# Antibody changes against a YafQ family toxin

The target is a YafQ family toxin from a type II toxin-antitoxin system of a Synergistaceae bacterium.

Target sequence: MRSVRQTRQTAAFKRDFKREIKRASRHILKERLWGVVAALTMGSPLDPSYRDHPLGGNWRGHRECHIAPDLLLLYYLSEDALTLVRLGSHAELFGL

Starting antibody Fv: VH: QVQLVQSGAEVKKPGASVKLSCKASGYTSTNYKVHWVRQAPGQSLEWLGWIDFPSGITQYSQKFQDRVTITRDTSARTSYMELSSLRSGDTAVYFCARTTDNPDEGYIAYWGKGTLVTVSS VL: DIQMTQSPDSLAVSLGERATINCKSSQSLFFSSNGKNELAWYQQKPGQPPKVLIYWASTRYSGVPDRFSASGSGTDFTLTISSLQAADVAVYYCHQYLSIRDTFGQGTKVEIK

Folding the sequences together gives this model.
């Protein structure tokens, strides 16, 4: 039986999520976002379609995966927690 | 222009703790990391850790992880570094420093003037 | 952790002559996702905080004079001052920011011969 990570959310993620649930269908968020969260909390591998990868530069230590075309989840994994950091388009999260 | 304003010099006895502050001015963005780096007299730069300012996520040097705690107050645009169980070898200038807010740029661009901490027996 | 080793520890160079500082990392600093080497160079004059000179191994920070240049990739990096000036007397540090834990080289002191 595997240990399950606790899930945490930043204030920025909570605001991002409220914004995205108004835009995207609830189906996309329920299926793909929570699918990623479930897999990461259980330590299961992510489907390659998420294009999960580490970030560098100012975001090093964080990871990015693709919930949908131009909808990114930025997250941080520690030994005992999954922290959801941001949710949004490339432009919204990284700026111009 | 970005400025990092650090708290004043400290004199401490062995076994005490010190908490230093570092306030950023001149920016509205908080999308950066704050680093803490120290330098003992005549010695090299020694990295203590960073804090991701928006999320509060930290990473520490293995050497210091048991004694250092880095925090921030987002509304005050201030980072704090606390070093506990001080000993004479902790006498150093403590710099805060930060990245740009460009997501692709991970180097340290801005440095405070440093705070001298003297630990004397 | 990634170890960073500079050579030489100190260097004496005549005014107008070339100064060369080397930095070696224990692991490659190349980040495949962005195609950059995550290495920076800093200058520190006595009594002052460090100032960034170079990032991404070879990119000059804004306002840094052309006489400062840098090269290298993977594990081997070089900072060059093409024509040393009195203002360049300082300690120079390399810094890796690839790992989640940063490390600095031990520093190279540059003096006028």
């Amino acid at each position: 039986m595997r240990s399950v990570r606790q899930t945490r959310q930043t204030a920025a993620f909570k605001r991002d999520f409220k914004r995205e649930i108004k835009r995207a269908s609830r189906h996309i968020l329920k299926e793909r976002l929570w699918g990623v969260v479930a897999a990461l909390t259980m330590g299961s591998p992510l489907d390659p379609s998420y294009r999960d990868h580490p970030l560098g530069g100012n975001w090093r230590g964080h990871r990015e995966c693709h919930i949908a075309p131009d909808l990114l989840l930025l997250y941080y994994l520690s030994e005992d927690a999954l922290t959801l950091v941001r949710l949004g388009s490339h432009a919204e999260l990284f700026g111009l | 222009q970005v400025q990092l304003v650090q708290s004043g010099a400290e004199v401490k006895k062995p076994g005490a703790s010190v908490k230093l502050s570092c306030k950023a001015s001149g920016y509205t963005s908080t999308n950066y990391k704050v680093h803490w780096v120290r330098q003992a007299p005549g010695q090299s730069l020694e990295w203590l850790g960073w804090i991701d300012f928006p999320s509060g996520i930290t990473q520490y040097s293995q050497k210091f992880q048991d004694r250092v705690t880095i925090t921030r107050d987002t509304s005050a645009r201030t980072s704090y570094m606390e070093l506990s169980s001080l000993r004479s070898g902790d006498t150093a200038v403590y710099f805060c420093a930060r990245t740009t807010d460009n997501p692709d740029e991970g180097y340290i661009a801005y440095w405070g003037k440093g705070t001298l901490v003297t630990v004397s027996s | 952790d990634i170890q960073m080793t500079q050579s030489p520890d100190s260097l004496a160079v005549s005014l107008g002559e070339r100064a060369t500082i080397n930095c070696k990392s224990s692991q490659s600093l190349f980040f495949s996702s962005n195609g950059k080497n995550e290495l920076a160079w800093y200058q520190q004059k006595p009594g002052q905080p460090p100032k960034v000179l170079i990032y991404w191994a070879s990119t000059r920070y804004s306002g840094v004079p052309d006489r400062f240049s840098a090269s290298g990739s993977g594990t081997d990096f070089t900072l060059t001052i093409s024509s040393l000036q009195a203002a360049d007397v300082a300690v120079y540090y390399c810094h890796q920011y690839l790992s989640i834990r940063d490390t600095f080289g031990q520093g190279t002191k540059v003096e006028i011969k």

The target site comprises the P54–H62 loop, strand residues including Y76 and V85, and helix residues L93 and F94. Numbering runs sequentially along each chain.

All structures and binding outcomes here are computed, not measured. Each step is compared with the baseline, the best design so far.

## Step 1

Problem: What does heavy-chain K33->Q do in CDR-H1?

Solution: Predicted affinity is far lower. Lysine hydrogen-bonds to the backbone of target N58 and R60. Shorter, neutral glutamine may not replace those bonds, but the variant has no reliable pose to show this.

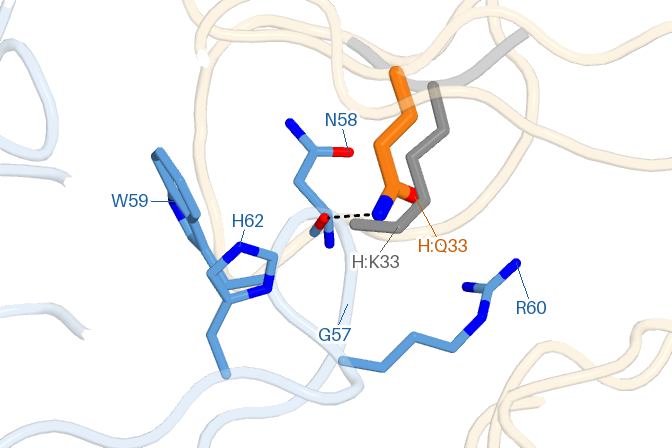
Heavy-chain K33->Q near target N58 and R60, with the old side chain gray, the new one orange and the target blue. Here and below, any dashes link polar atoms that lie close in one sampled model; a bond that most other predictions lack is treated as absent in the text.

## Step 2

Problem: How does heavy-chain P103->T fare in CDR-H3?

Solution: The variant is expected to be a much weaker binder. Proline rests against target F94 and makes a backbone-to-backbone hydrogen bond with target N58. Threonine yields no dependable pose, perhaps because the loop needs proline's rigidity.

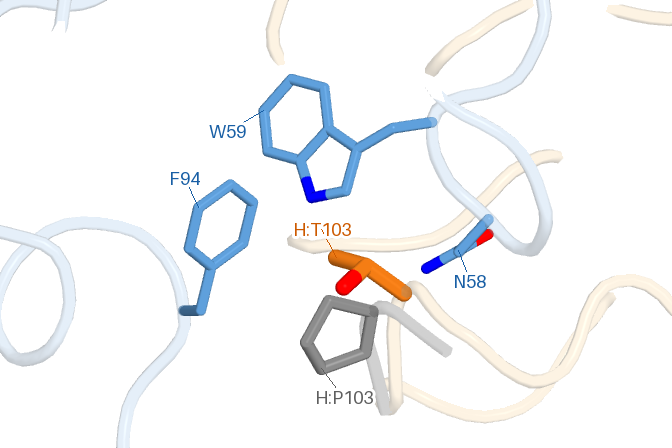
Heavy-chain P103->T, overlaid on the baseline pose, near target N58 and F94.

## Step 3

Problem: What about heavy-chain P103->G?

Solution: Predicted affinity again falls steeply, and the pose is uncertain. Glycine has no side chain to lay against target F94 and probably loosens the backbone that meets target N58.

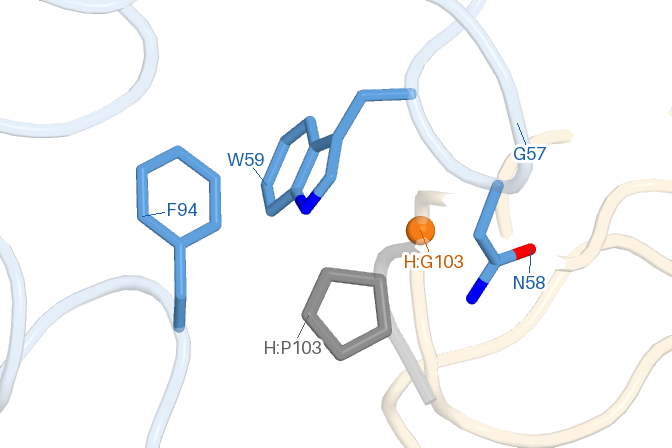
Heavy-chain P103->G, overlaid on the baseline pose, near target N58 and F94.

## Step 4

Problem: What follows from heavy-chain D52->P in CDR-H2?

Solution: Predicted affinity is about the same, so aspartate stays. Aspartate leans on target H62, which proline only grazes. Heavy-chain P54 gains contact with target W59, and heavy-chain S55 with target H62, while heavy-chain K33 and light-chain Y97 lose hydrogen bonds to the target loop. These shifts may cancel.

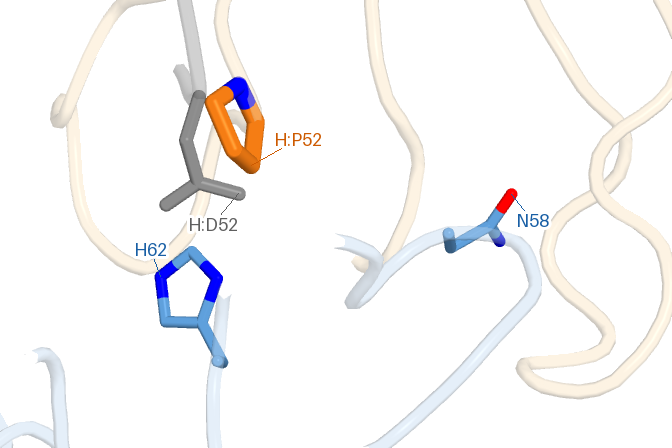
Heavy-chain D52->P near target N58 and H62.

## Step 5

Problem: How does light-chain I100->F in CDR-L3 compare?

Solution: A much weaker binder is expected, with no trustworthy pose. Isoleucine merely brushes target R60 and G61. A bulky ring might disturb its light-chain neighbors S99 and D102, which hold target R60.

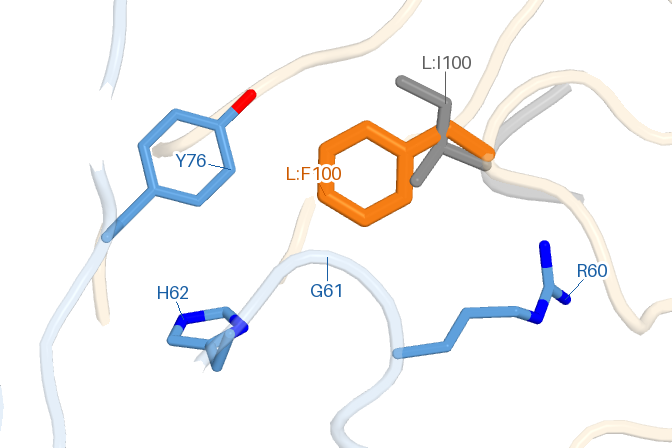
Light-chain I100->F, overlaid on the baseline pose, near target R60 and G61.

## Step 6

Problem: What does heavy-chain P54->N do in CDR-H2?

Solution: Predicted affinity is higher, and this becomes the baseline. Proline makes no lasting target contact, whereas asparagine lies against target W59. Heavy-chain S55 also gains a hydrogen bond to target H62 and contact with target V85. Removing proline's constraint may let the loop settle closer.

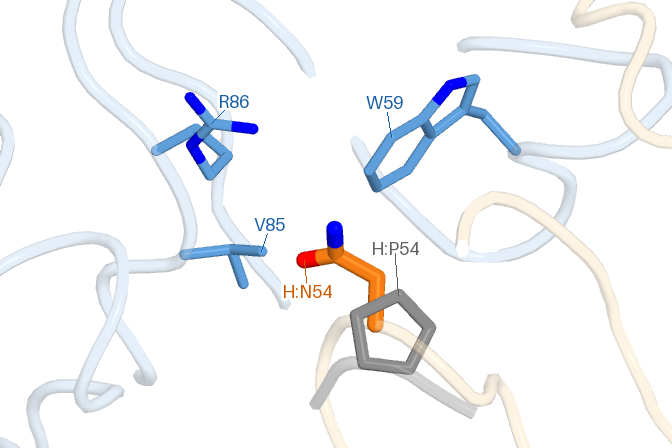
Heavy-chain P54->N near target W59 and V85.

## Step 7

Problem: How does heavy-chain P103->T fare on this baseline?

Solution: Once more, predicted affinity is far lower. Proline's contacts with target N58 and F94 give way to an unresolved pose, so the altered CDR-H2 does not appear to compensate.

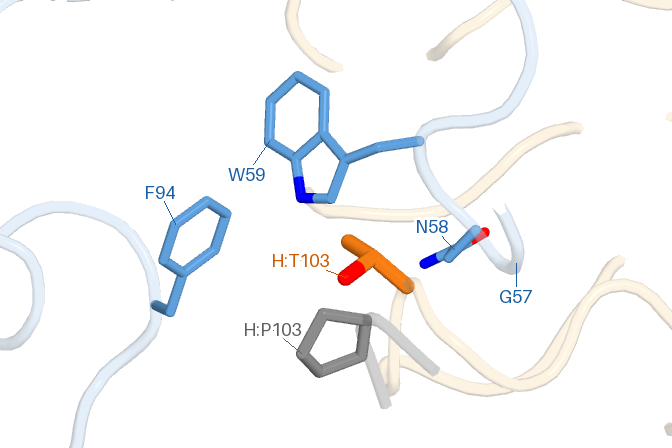
Heavy-chain P103->T, overlaid on the baseline pose, near target N58, W59 and F94.

## Step 8

Problem: What happens with heavy-chain D52->N?

Solution: This is expected to be a stronger binder and is carried forward. Asparagine keeps the contact with target H62, adds target W59 and hydrogen-bonds to the backbone of target N58. Unlike aspartate, its side chain can donate a hydrogen bond, which plausibly explains the gain. Heavy-chain N102 also bonds to target N58, although heavy-chain K33 trades its hydrogen bonds for packing there.

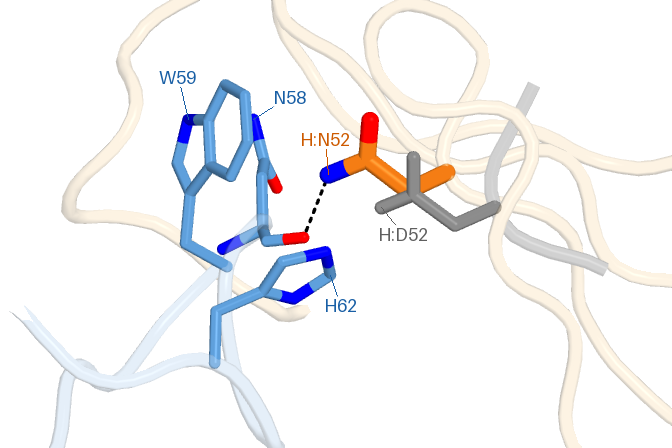
Heavy-chain D52->N near target N58, W59 and H62.

## Step 9

Problem: What is the effect of heavy-chain G106->T in CDR-H3?

Solution: Predicted affinity drops sharply. Glycine skims target G57 and N58. Threonine presses against target G57, but heavy-chain T99 loses its packing with target N58, as does heavy-chain P103 with target F94. The added bulk seems to displace the loop.

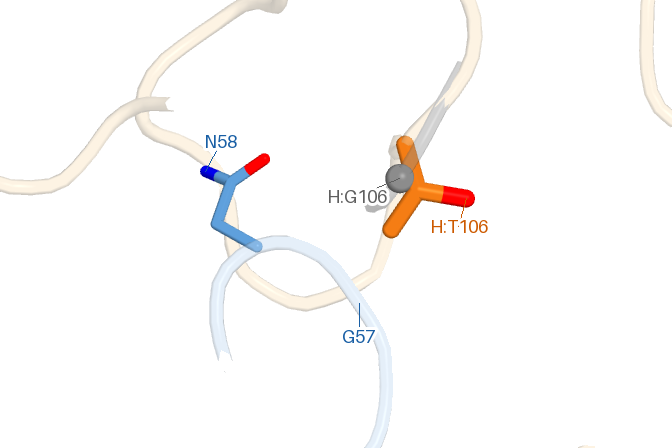
Heavy-chain G106->T near target G57 and N58.

## Step 10

Problem: How does heavy-chain P103->Q compare?

Solution: The variant is expected to be a weaker binder. Glutamine retains the backbone bond to target N58 and the contact with target F94, so contacts do not explain the loss. Proline's rigidity remains a plausible reason.

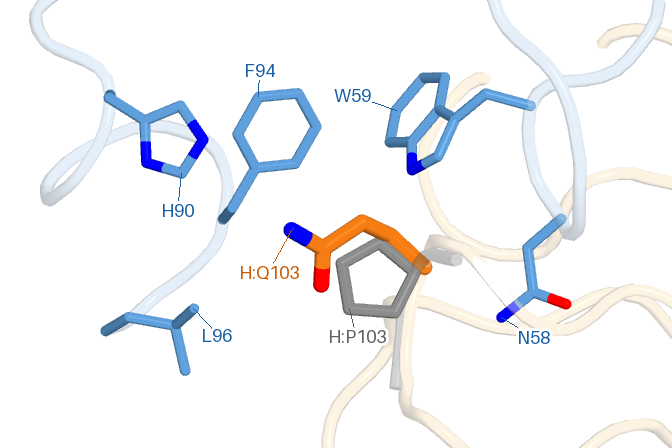
Heavy-chain P103->Q near target N58 and F94.

## Step 11

Problem: What comes of heavy-chain N52->H?

Solution: Predicted affinity hardly moves, and asparagine stays. Histidine, also a donor, preserves the bond to target N58's backbone and the packing with target W59 and H62. Heavy-chain K33 regains a bond to target R60, while heavy-chain T99 loses its bond to target N58.

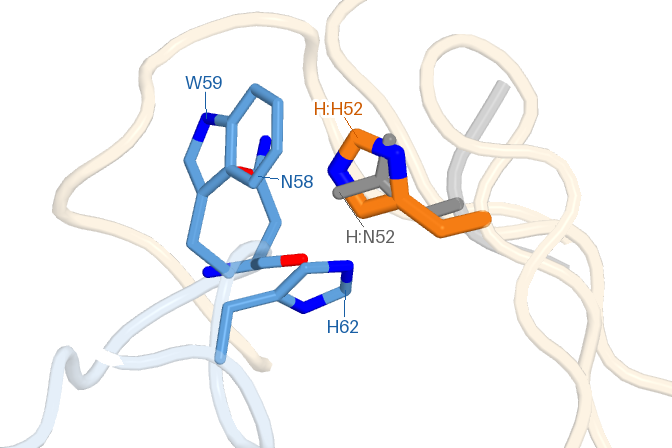
Heavy-chain N52->H near target N58, W59 and H62.

## Step 12

Problem: What does heavy-chain N31->D do in CDR-H1?

Solution: Predicted affinity is lower. The backbone bond to target N58 survives, but aspartate bonds to and rests on target W59 in place of asparagine's bond to target F94's backbone. Losing the amide donor probably matters, and heavy-chain T99 also stops packing against target N58.

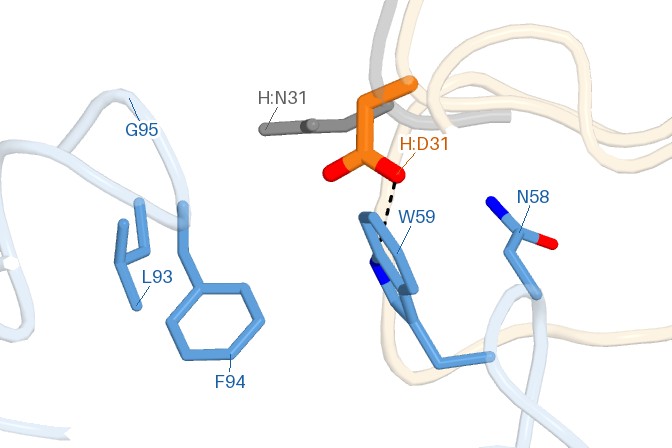
Heavy-chain N31->D near target N58, W59 and F94.

## Step 13

Problem: How does heavy-chain K33->M fare?

Solution: A stronger binder is expected, making this the baseline. By now, lysine lies against target N58 with its positive charge close to target R60. Methionine packs against both and likely relieves the repulsion. Glutamine in step 1 is also neutral, but it is more polar and replaces a lysine that still makes hydrogen bonds.

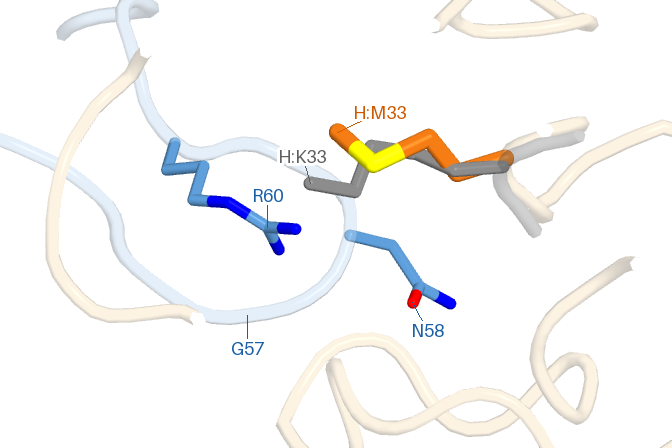
Heavy-chain K33->M near target N58 and R60.

## Step 14

Problem: What follows from heavy-chain S55->R in CDR-H2?

Solution: Predicted affinity is far lower, and no convincing pose emerges. Serine hydrogen-bonds to target H62 and nestles against it and target V85. Arginine may be too large here, or repelled by target R86.

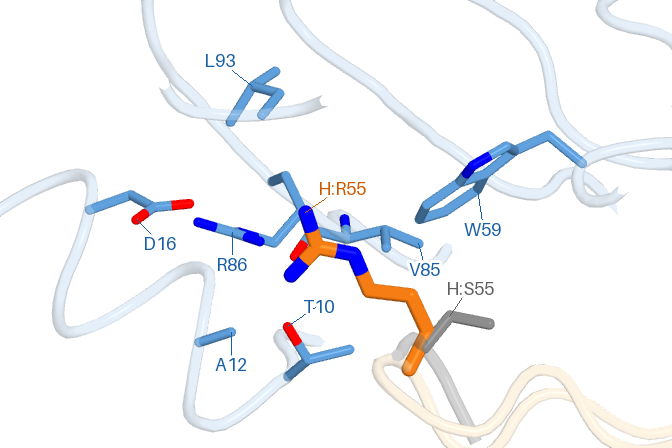
Heavy-chain S55->R, overlaid on the baseline pose, near target W59, V85 and R86.

## Step 15

Problem: And heavy-chain S55->V?

Solution: Similar affinity is predicted, so serine remains. Valine gives up the hydrogen bond to target H62 but fits against target W59, V85 and R86. Compact nonpolar packing seems to offset the lost bond.

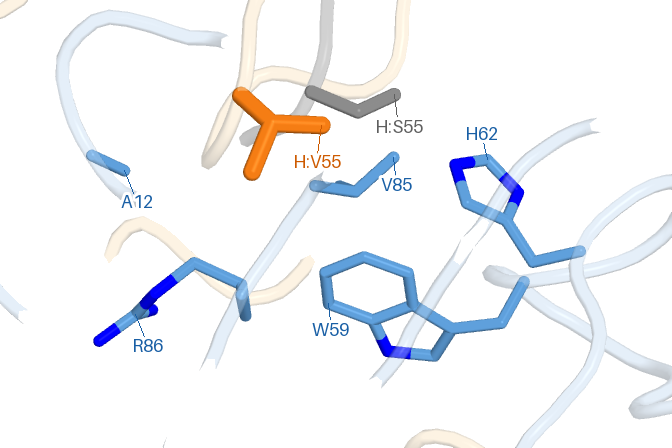
Heavy-chain S55->V near target W59, H62, V85 and R86.

## Step 16

Problem: What is the effect of light-chain F31->H in CDR-L1?

Solution: Predicted affinity is essentially unchanged, and phenylalanine stays. It sits against target G56, which histidine scarcely reaches, suggesting that this contact contributes little.

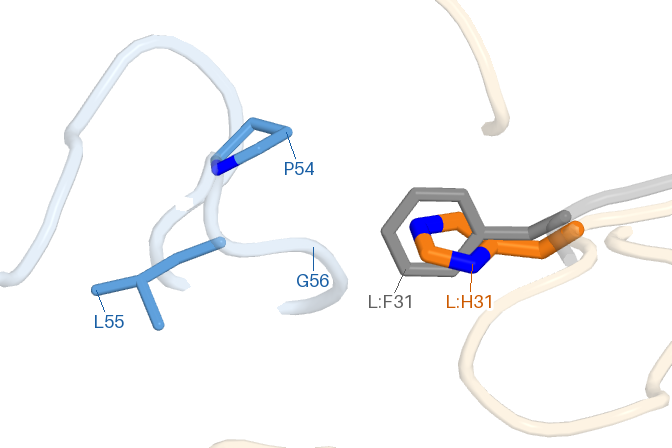
Light-chain F31->H near target P54, L55 and G56.

## What this target wants

The best design carries heavy-chain P54->N, D52->N and K33->M. Its modelled interface is confident, and it is expected to be a much stronger binder than the start.

Final sequence: VH: QVQLVQSGAEVKKPGASVKLSCKASGYTSTNYMVHWVRQAPGQSLEWLGWINFNSGITQYSQKFQDRVTITRDTSARTSYMELSSLRSGDTAVYFCARTTDNPDEGYIAYWGKGTLVTVSS VL: DIQMTQSPDSLAVSLGERATINCKSSQSLFFSSNGKNELAWYQQKPGQPPKVLIYWASTRYSGVPDRFSASGSGTDFTLTISSLQAADVAVYYCHQYLSIRDTFGQGTKVEIK

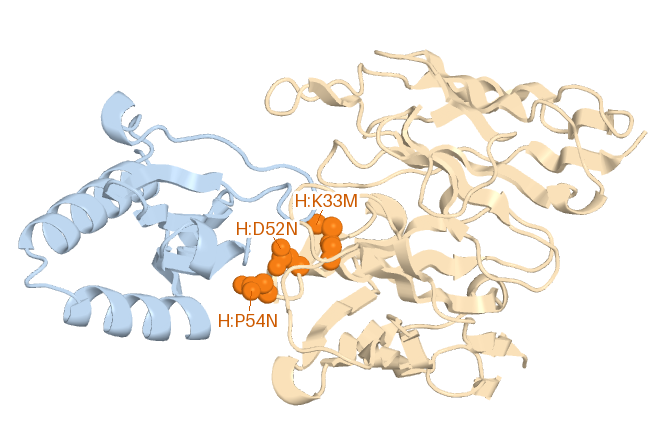
The final complex, with the target pale blue, the binder pale orange and the changed side chains as orange spheres.

The predictions favor surrounding target N58 with hydrogen bonds, here from heavy-chain N31, N52, T99, T100, N102 and P103. Target R60 is held by the backbones of light-chain Y97 and S99 and by a salt bridge from light-chain D102.

On the heavy chain, they favor a donor at 52 (asparagine or histidine), asparagine at 31 for target F94's backbone, and asparagine at 54 against target W59. With this CDR-H2, long, nonpolar methionine suits position 33 beside target R60. Position 55 takes compact serine or valine, while CDR-H3 prefers proline at 103 and glycine at 106.

They disfavor aspartate at heavy-chain 31, glutamine at heavy-chain 33, replacing heavy-chain P103, and the extra bulk of heavy-chain R55, heavy-chain T106 or light-chain F100.